Editing a helical minibinder against sea star profilin

An arginine stood out on one strand of the binding site, its charged side chain just along from a leucine, a tyrosine and a methionine. It belonged to the target, the actin-binding protein profilin from a sea star (Asteroidea).

Target sequence: MSWDAYKDSLDGYYCAEIQRRGEKGSSQLTHVGIFGLADGNPWMSTNKPWSITASAGDIKNIVSSFTQAQNPLGATGIKLGSMKFMYLRSDDTTVFGKKKGIGSICIYKSKTALLIVIASESAQAGDLNNATIKLGDYLTGNGM

Starting minibinder, 86 residues: NRREEEKELRGYRAMLRRAKEASPEAAREQRKELIEAFEELVKDAEERLKKEKKGSPEGLKVRRQLEREKNILEELLKIAKKYEKQ

Backbone model:
Amino acid sequence: MSWDAYKDSLDGYYCAEIQRRGEKGSSQLTHVGIFGLADGNPWMSTNKPWSITASAGDIKNIVSSFTQAQNPLGATGIKLGSMKFMYLRSDDTTVFGKKKGIGSICIYKSKTALLIVIASESAQAGDLNNATIKLGDYLTGNGM
Amino acid sequence: NRREEEKELRGYRAMLRRAKEASPEAAREQRKELIEAFEELVKDAEERLKKEKKGSPEGLKVRRQLEREKNILEELLKIAKKYEKQ
Repeated sequence: MSWDAYKDSLDGYYCAEIQRRGEKGSSQLTHVGIFGLADGNPWMSTNKPWSITASAGDIKNIVSSFTQAQNPLGATGIKLGSMKFMYLRSDDTTVFGKKKGIGSICIYKSKTALLIVIASESAQAGDLNNATIKLGDYLTGNGM
Repeated sequence: NRREEEKELRGYRAMLRRAKEASPEAAREQRKELIEAFEELVKDAEERLKKEKKGSPEGLKVRRQLEREKNILEELLKIAKKYEKQ
């Protein structure tokens, strides 16, 4: 199974989260990427409509933010290529942000990878975050 | 967690201070964007909480998130009110 299959997994997790709340609807996830922590290189395709294009430098900056005592993303924003999200909150494993005109972003740091998931402006934060964490926890449970 | 909220608030205060150094307009726009984002987060969390069974694991998680978001929004509104008097 290719890394790209995780896009479908995330769409499923998102829709299941909506359904659990008693709502109906399609996935609002617009972009997905998985990147190596060590080198910042993409593990998923970079040429799909849902692909995230980001430099290794952008990825490494985000990775380093998880180990810093001060919150550098509050000052710099969350930069991914031409996209820049306003930082809103984080914990030891996740970062969440928003950008008017694009939507919201949830980032999960596993042992070896950075999972980045972007949703449209119509998405609720809880649906995005719960879907992202479910895949992130699955990857962590498999040693990644 | 009160310590995590304080860390985040220090970050927002630093962000707004840097925007103010750029221009009064940049500071005002940044404050507006932050407040609107947290108003939406609070609204979303309140709607989610209505759908959760009282005392359920997900309901407790959502309630803690709502409390955190409300506290941050309250502080952002205090900051905005302070600048309104300048």

All structures and effects came from comparing computed models of the interface, and none was measured. Each mutant was made from, and compared with, the best design up to that point, called the working design. Residues below belong to the binder unless assigned to the target.

1. Relative to the working design, E33Y with R48Y, both in helix 2, was predicted to strongly disfavor complex formation. Y33 added hydrogen bonds to the backbone of target K99 and K100, but Y48 could not reproduce arginine's salt bridges to target E17 and D127. The binder shifted, and the lost charge pairing may have outweighed the gains.

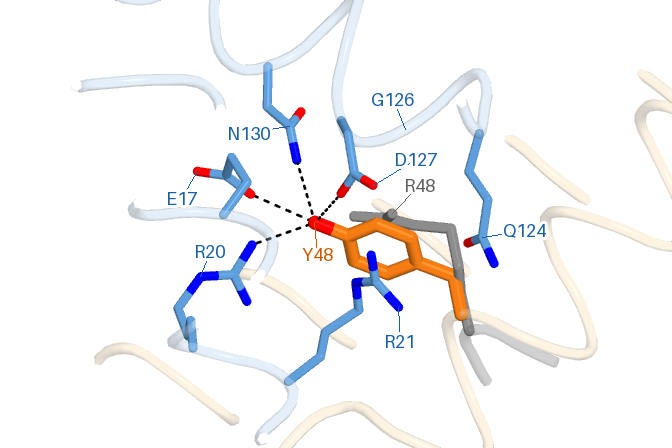
R48Y near target E17, R21 and D127, with the old side chain gray, the new one orange and target residues blue. Dashes in these pictures mark polar contacts in a single prediction; the discussion ignores those that don't recur across predictions.

2. K7L and L34I: predicted binding deteriorated. In helix 1, L7 exchanged a hydrogen bond to the backbone of target A69 for contacts with target Q70, while I34 in helix 2 still lay against target M86. Y12 and M15 lost their packing on target L88 and G74, respectively, a possible source of the cost.

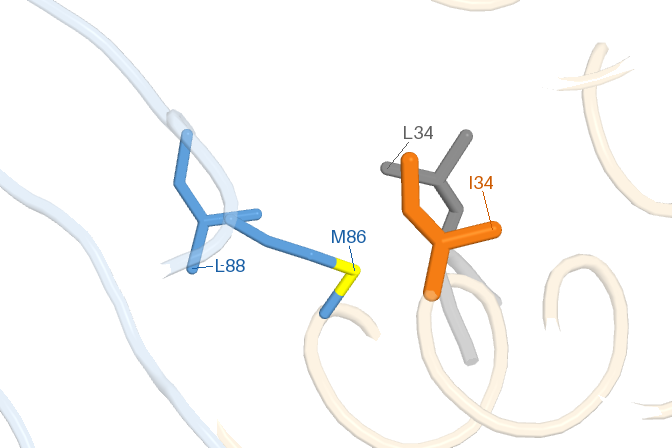
L34I beside target M86 and L88.

3. The modelled effect of R18E with K51R was to reduce binding. Position 18 in helix 1 had only grazed target A75, whereas K51 in helix 2 had formed a salt bridge with target E23. Arginine preserved the charge but not the bridge, suggesting that side-chain geometry also mattered.

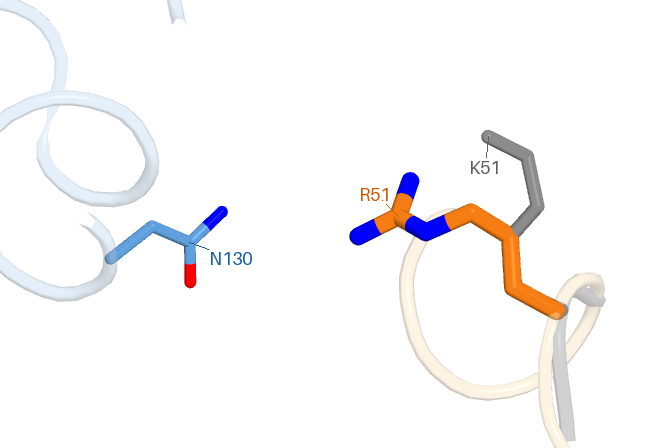
K51R near target N130, with the old binder superimposed on the new pose.

4. According to the model, E33G with Q65K decreased binding. Position 65 in helix 3 remained in marginal contact with target R89, but G33 gave up the packing against target M86. Glycine has no side chain and tends to loosen helices, either of which could have contributed.

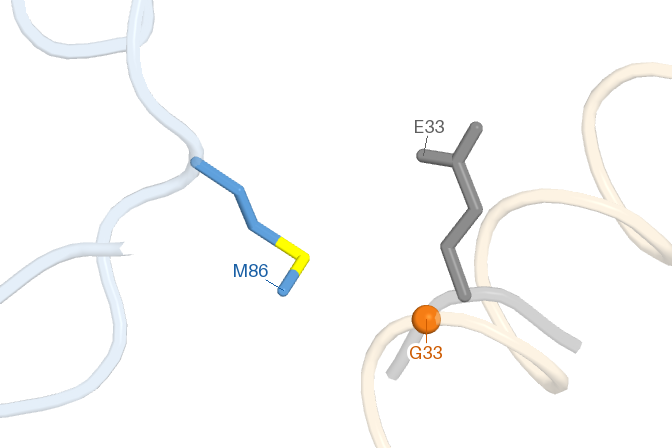
E33G beside target M86.

5. D44L with R48Q seemed, in the prediction, to disfavor the complex greatly. Position 44 in helix 2 moved its packing from target Q124 to G126, and neutral Q48 held no lasting contact in place of arginine's salt bridges. Removing these charges may explain why the binder settled differently.

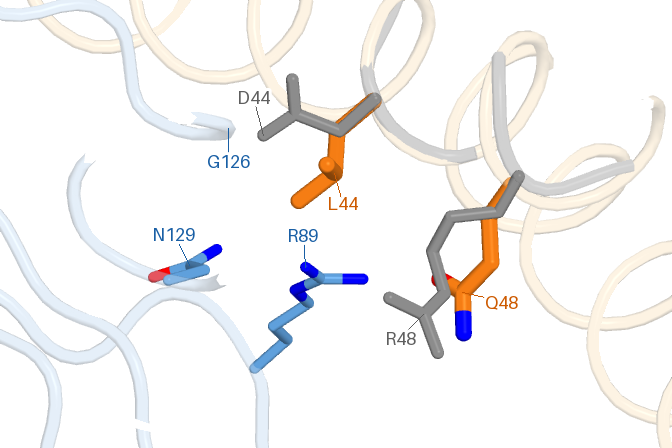
R48Q and D44L with target R89, G126 and N129, the old binder overlaid on the new pose.

6. Y12F and R48Y: computed binding fell below that of the working design. Lacking a hydroxyl, F12 in helix 1 lost the hydrogen bond to the backbone of target L88, and its packing on target Y87 also disappeared. Y48 hydrogen-bonded to target E17, R20 and D127, apparently too little to offset this loss and the missing salt bridges.

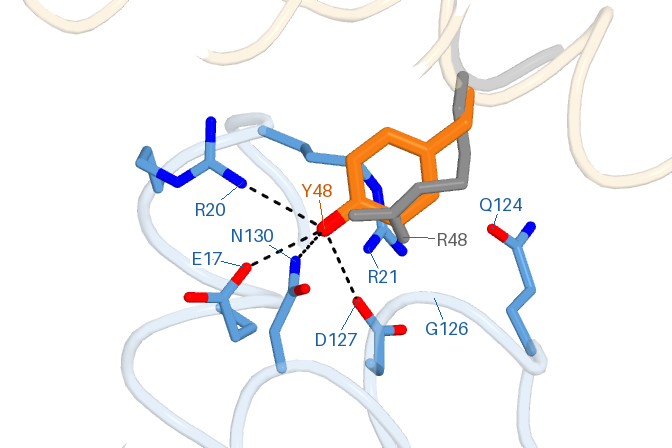
R48Y among target E17, R20, R21 and D127.

7. What E52D with E58L did to predicted binding was to reduce it. E52 in a loop and E58 in helix 3 had each formed a salt bridge with target R20. Neither replacement kept a steady contact, plausibly because aspartate was too short and leucine carried no charge.

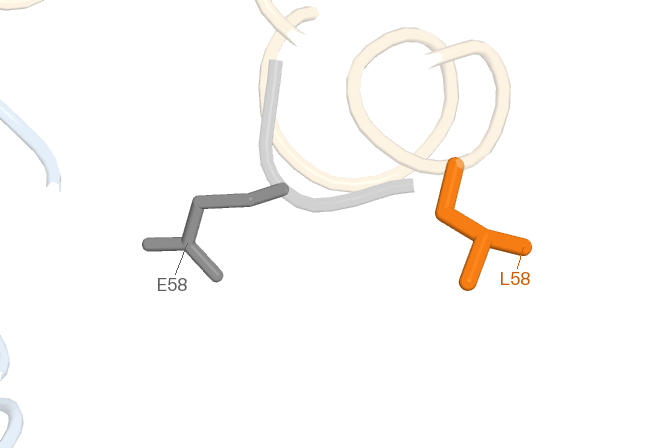
E58L, with the old binder overlaid on the new pose and no target residue near enough to draw.

8. The model indicated that F38Q with R48F weakened binding. Position 38 in helix 2 traded nonpolar packing on target L88 for a hydrogen bond to target R89. F48 still rested against target R21 but could form no salt bridges, so either edit could have been responsible.

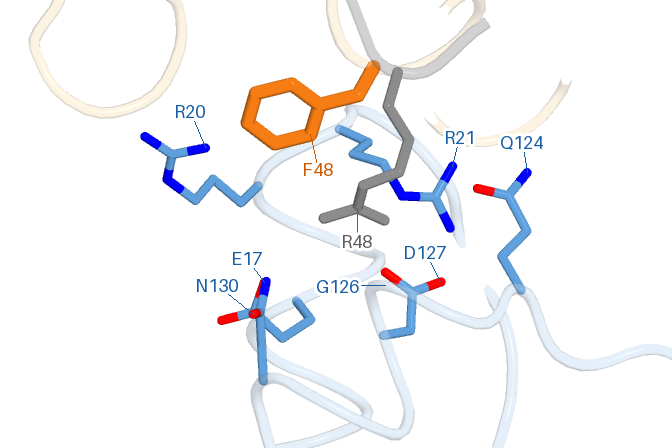
R48F near target E17, R21 and D127.

9. E40D with L41K was predicted to disfavor association severely. In helix 2, E40 had brushed target K98 and L41 had packed against target F96. The mutant could not be placed reliably, so its contacts were unknown, although a lysine near target R89 and K98 might have been repelled.

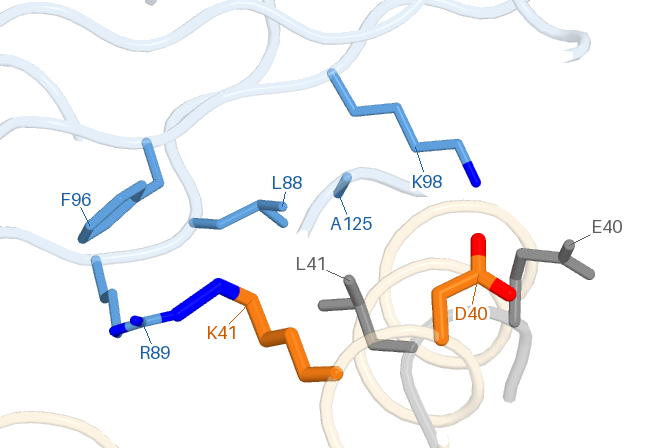
L41K and E40D with target R89, F96 and K98.

10. E8I and E69R: expected binding deteriorated sharply. E8 in helix 1 had packed against target R89 and hydrogen-bonded to the backbone of target S90, while E69 in helix 3 had formed a salt bridge with the same arginine. No dependable pose emerged, perhaps because the edits stripped acids from around that arginine and added a like charge.

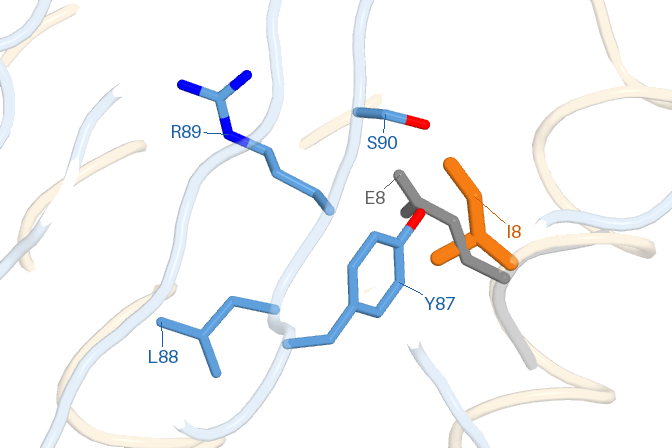
E8I beside target Y87, L88, R89 and S90.

11. The computed effect of R18M with E47L was a large reduction in binding. R18 and the helix 2 residue E47 had only skimmed target A75 and Q124, respectively, and neither replacement made a lasting contact. The contacts did not explain so large a loss.

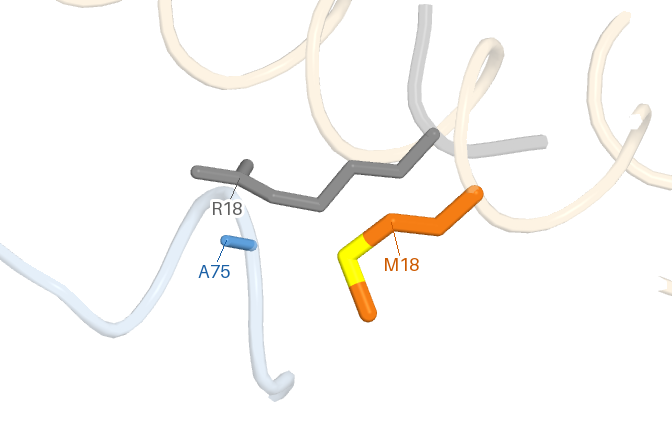
R18M near target A75.

12. According to the model, L34M with E47A decreased binding. M34 packed against target M86 as leucine had, and A47 gave up only a glancing contact with target Q124, leaving the cause unclear. The starting sequence remained the working design.

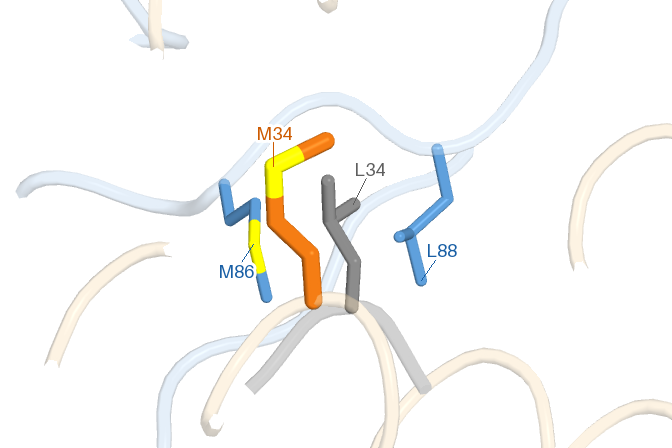
L34M beside target M86 and L88.

13. L41D with D44E was predicted to favor complex formation, and this mutant became the working design. Where leucine had rested on target F96, D41 packed against target L88 and K98 and formed salt bridges with target R89 and K98. The longer E44 left target Q124 to pair with target K98 and hydrogen-bond to the backbone of target A125. The acids appeared to suit this basic patch, though neither edit was tested alone.

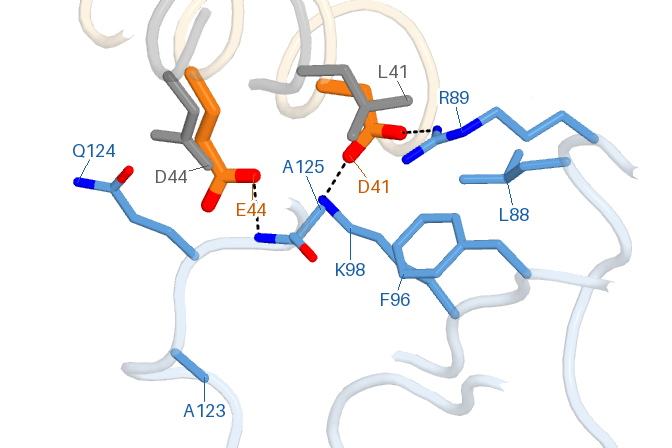
L41D and D44E among target L88, R89, F96, K98 and A125.

14. E44K and E69L: predicted binding dropped far below that of the new working design, and the binder's placement became uncertain. E44 had paired with target K98, and E69 with target R89. Reversing the first charge and removing the second probably spoiled the match to this positive surface.

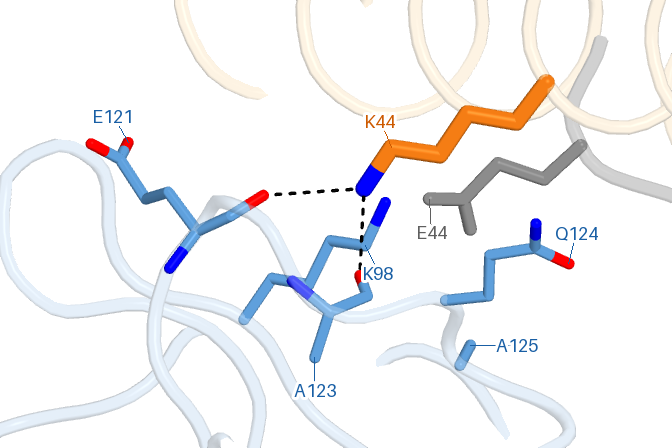
E44K near target K98, E121 and A125.

15. What Q30M with E58I did to modelled binding was to improve it, and both edits were carried forward. M30 in helix 2 packed against target M86, which glutamine had scarcely reached. I58 made no steady contact, giving up a hydrogen bond to target N130 but also ending a close approach to the like charge of target E17. Better nonpolar packing or reduced repulsion could have helped. Elsewhere, K61 gained a salt bridge to target D91, while the bridges from D41 to target K98 and from R48 to target E17 disappeared.

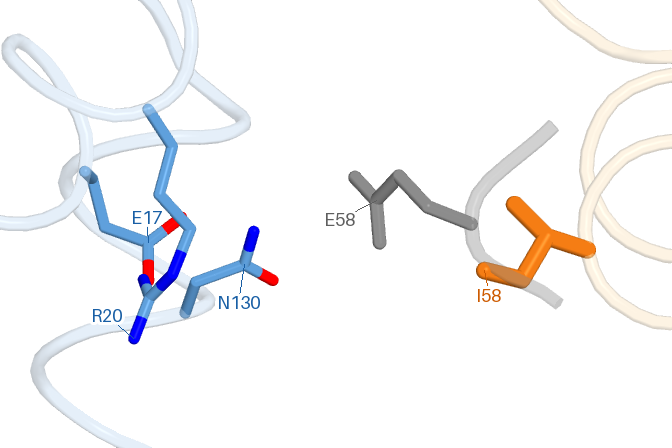
E58I with target E17, R20 and N130.

16. In the model, K7I with E69Y greatly decreased binding. K7 had lain against target Q70, and E69 had still paired with target R89. The mutant had no trustworthy pose, as with every other replacement of E69, which pointed to the lost salt bridge without isolating it.

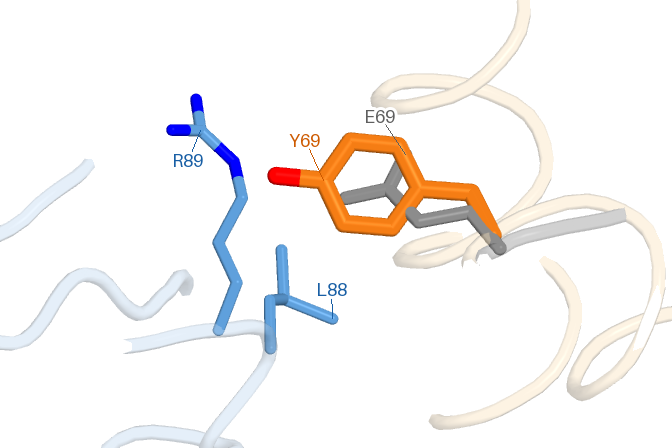
E69Y near target L88 and R89, with the mutant superimposed on the earlier design's pose.

The best design carried Q30M, L41D, D44E and E58I. It had a confidently modelled interface and was predicted to bind far better than the start.

Final sequence: NRREEEKELRGYRAMLRRAKEASPEAAREMRKELIEAFEEDVKEAEERLKKEKKGSPIGLKVRRQLEREKNILEELLKIAKKYEKQ

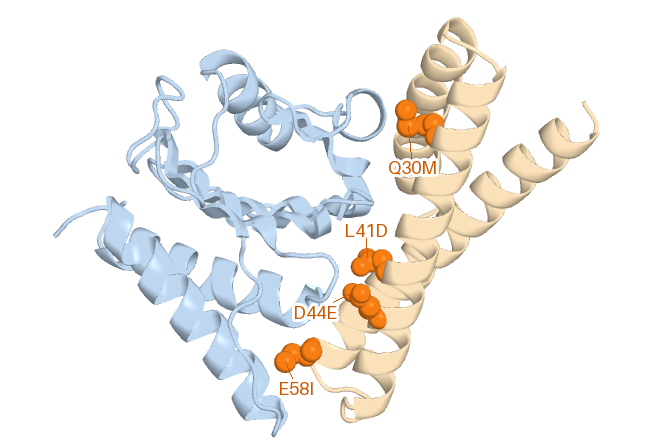
The final complex, with the target pale blue, the binder pale orange and side chains that differ from the start as orange spheres.

The predictions favored a binder that met the target's basic residues with acids: D41 and E69 for target R89, E40 and E44 for target K98, and E33 for target K99. Beside these they favored nonpolar packing, with M15, M30 and L34 around target M86, and A37 and F38 against target L88. Y12 supplied aromatic packing and a hydrogen bond to the backbone of target Y87, and K61 offered a positive charge to target D91.

Because edits came in pairs, the changes to avoid remained inferences: lysine at 41 or 44, loss of the acid at 69, glycine at 33, a polar side chain at 38, and removal of the Y12 hydroxyl. Every mutant that replaced R48 also fared worse, although that arginine was not among the final contacts. Added hydrophobicity alone was no reliable guide, and the predictions instead favored side chains matched to the local charge and shape of the target.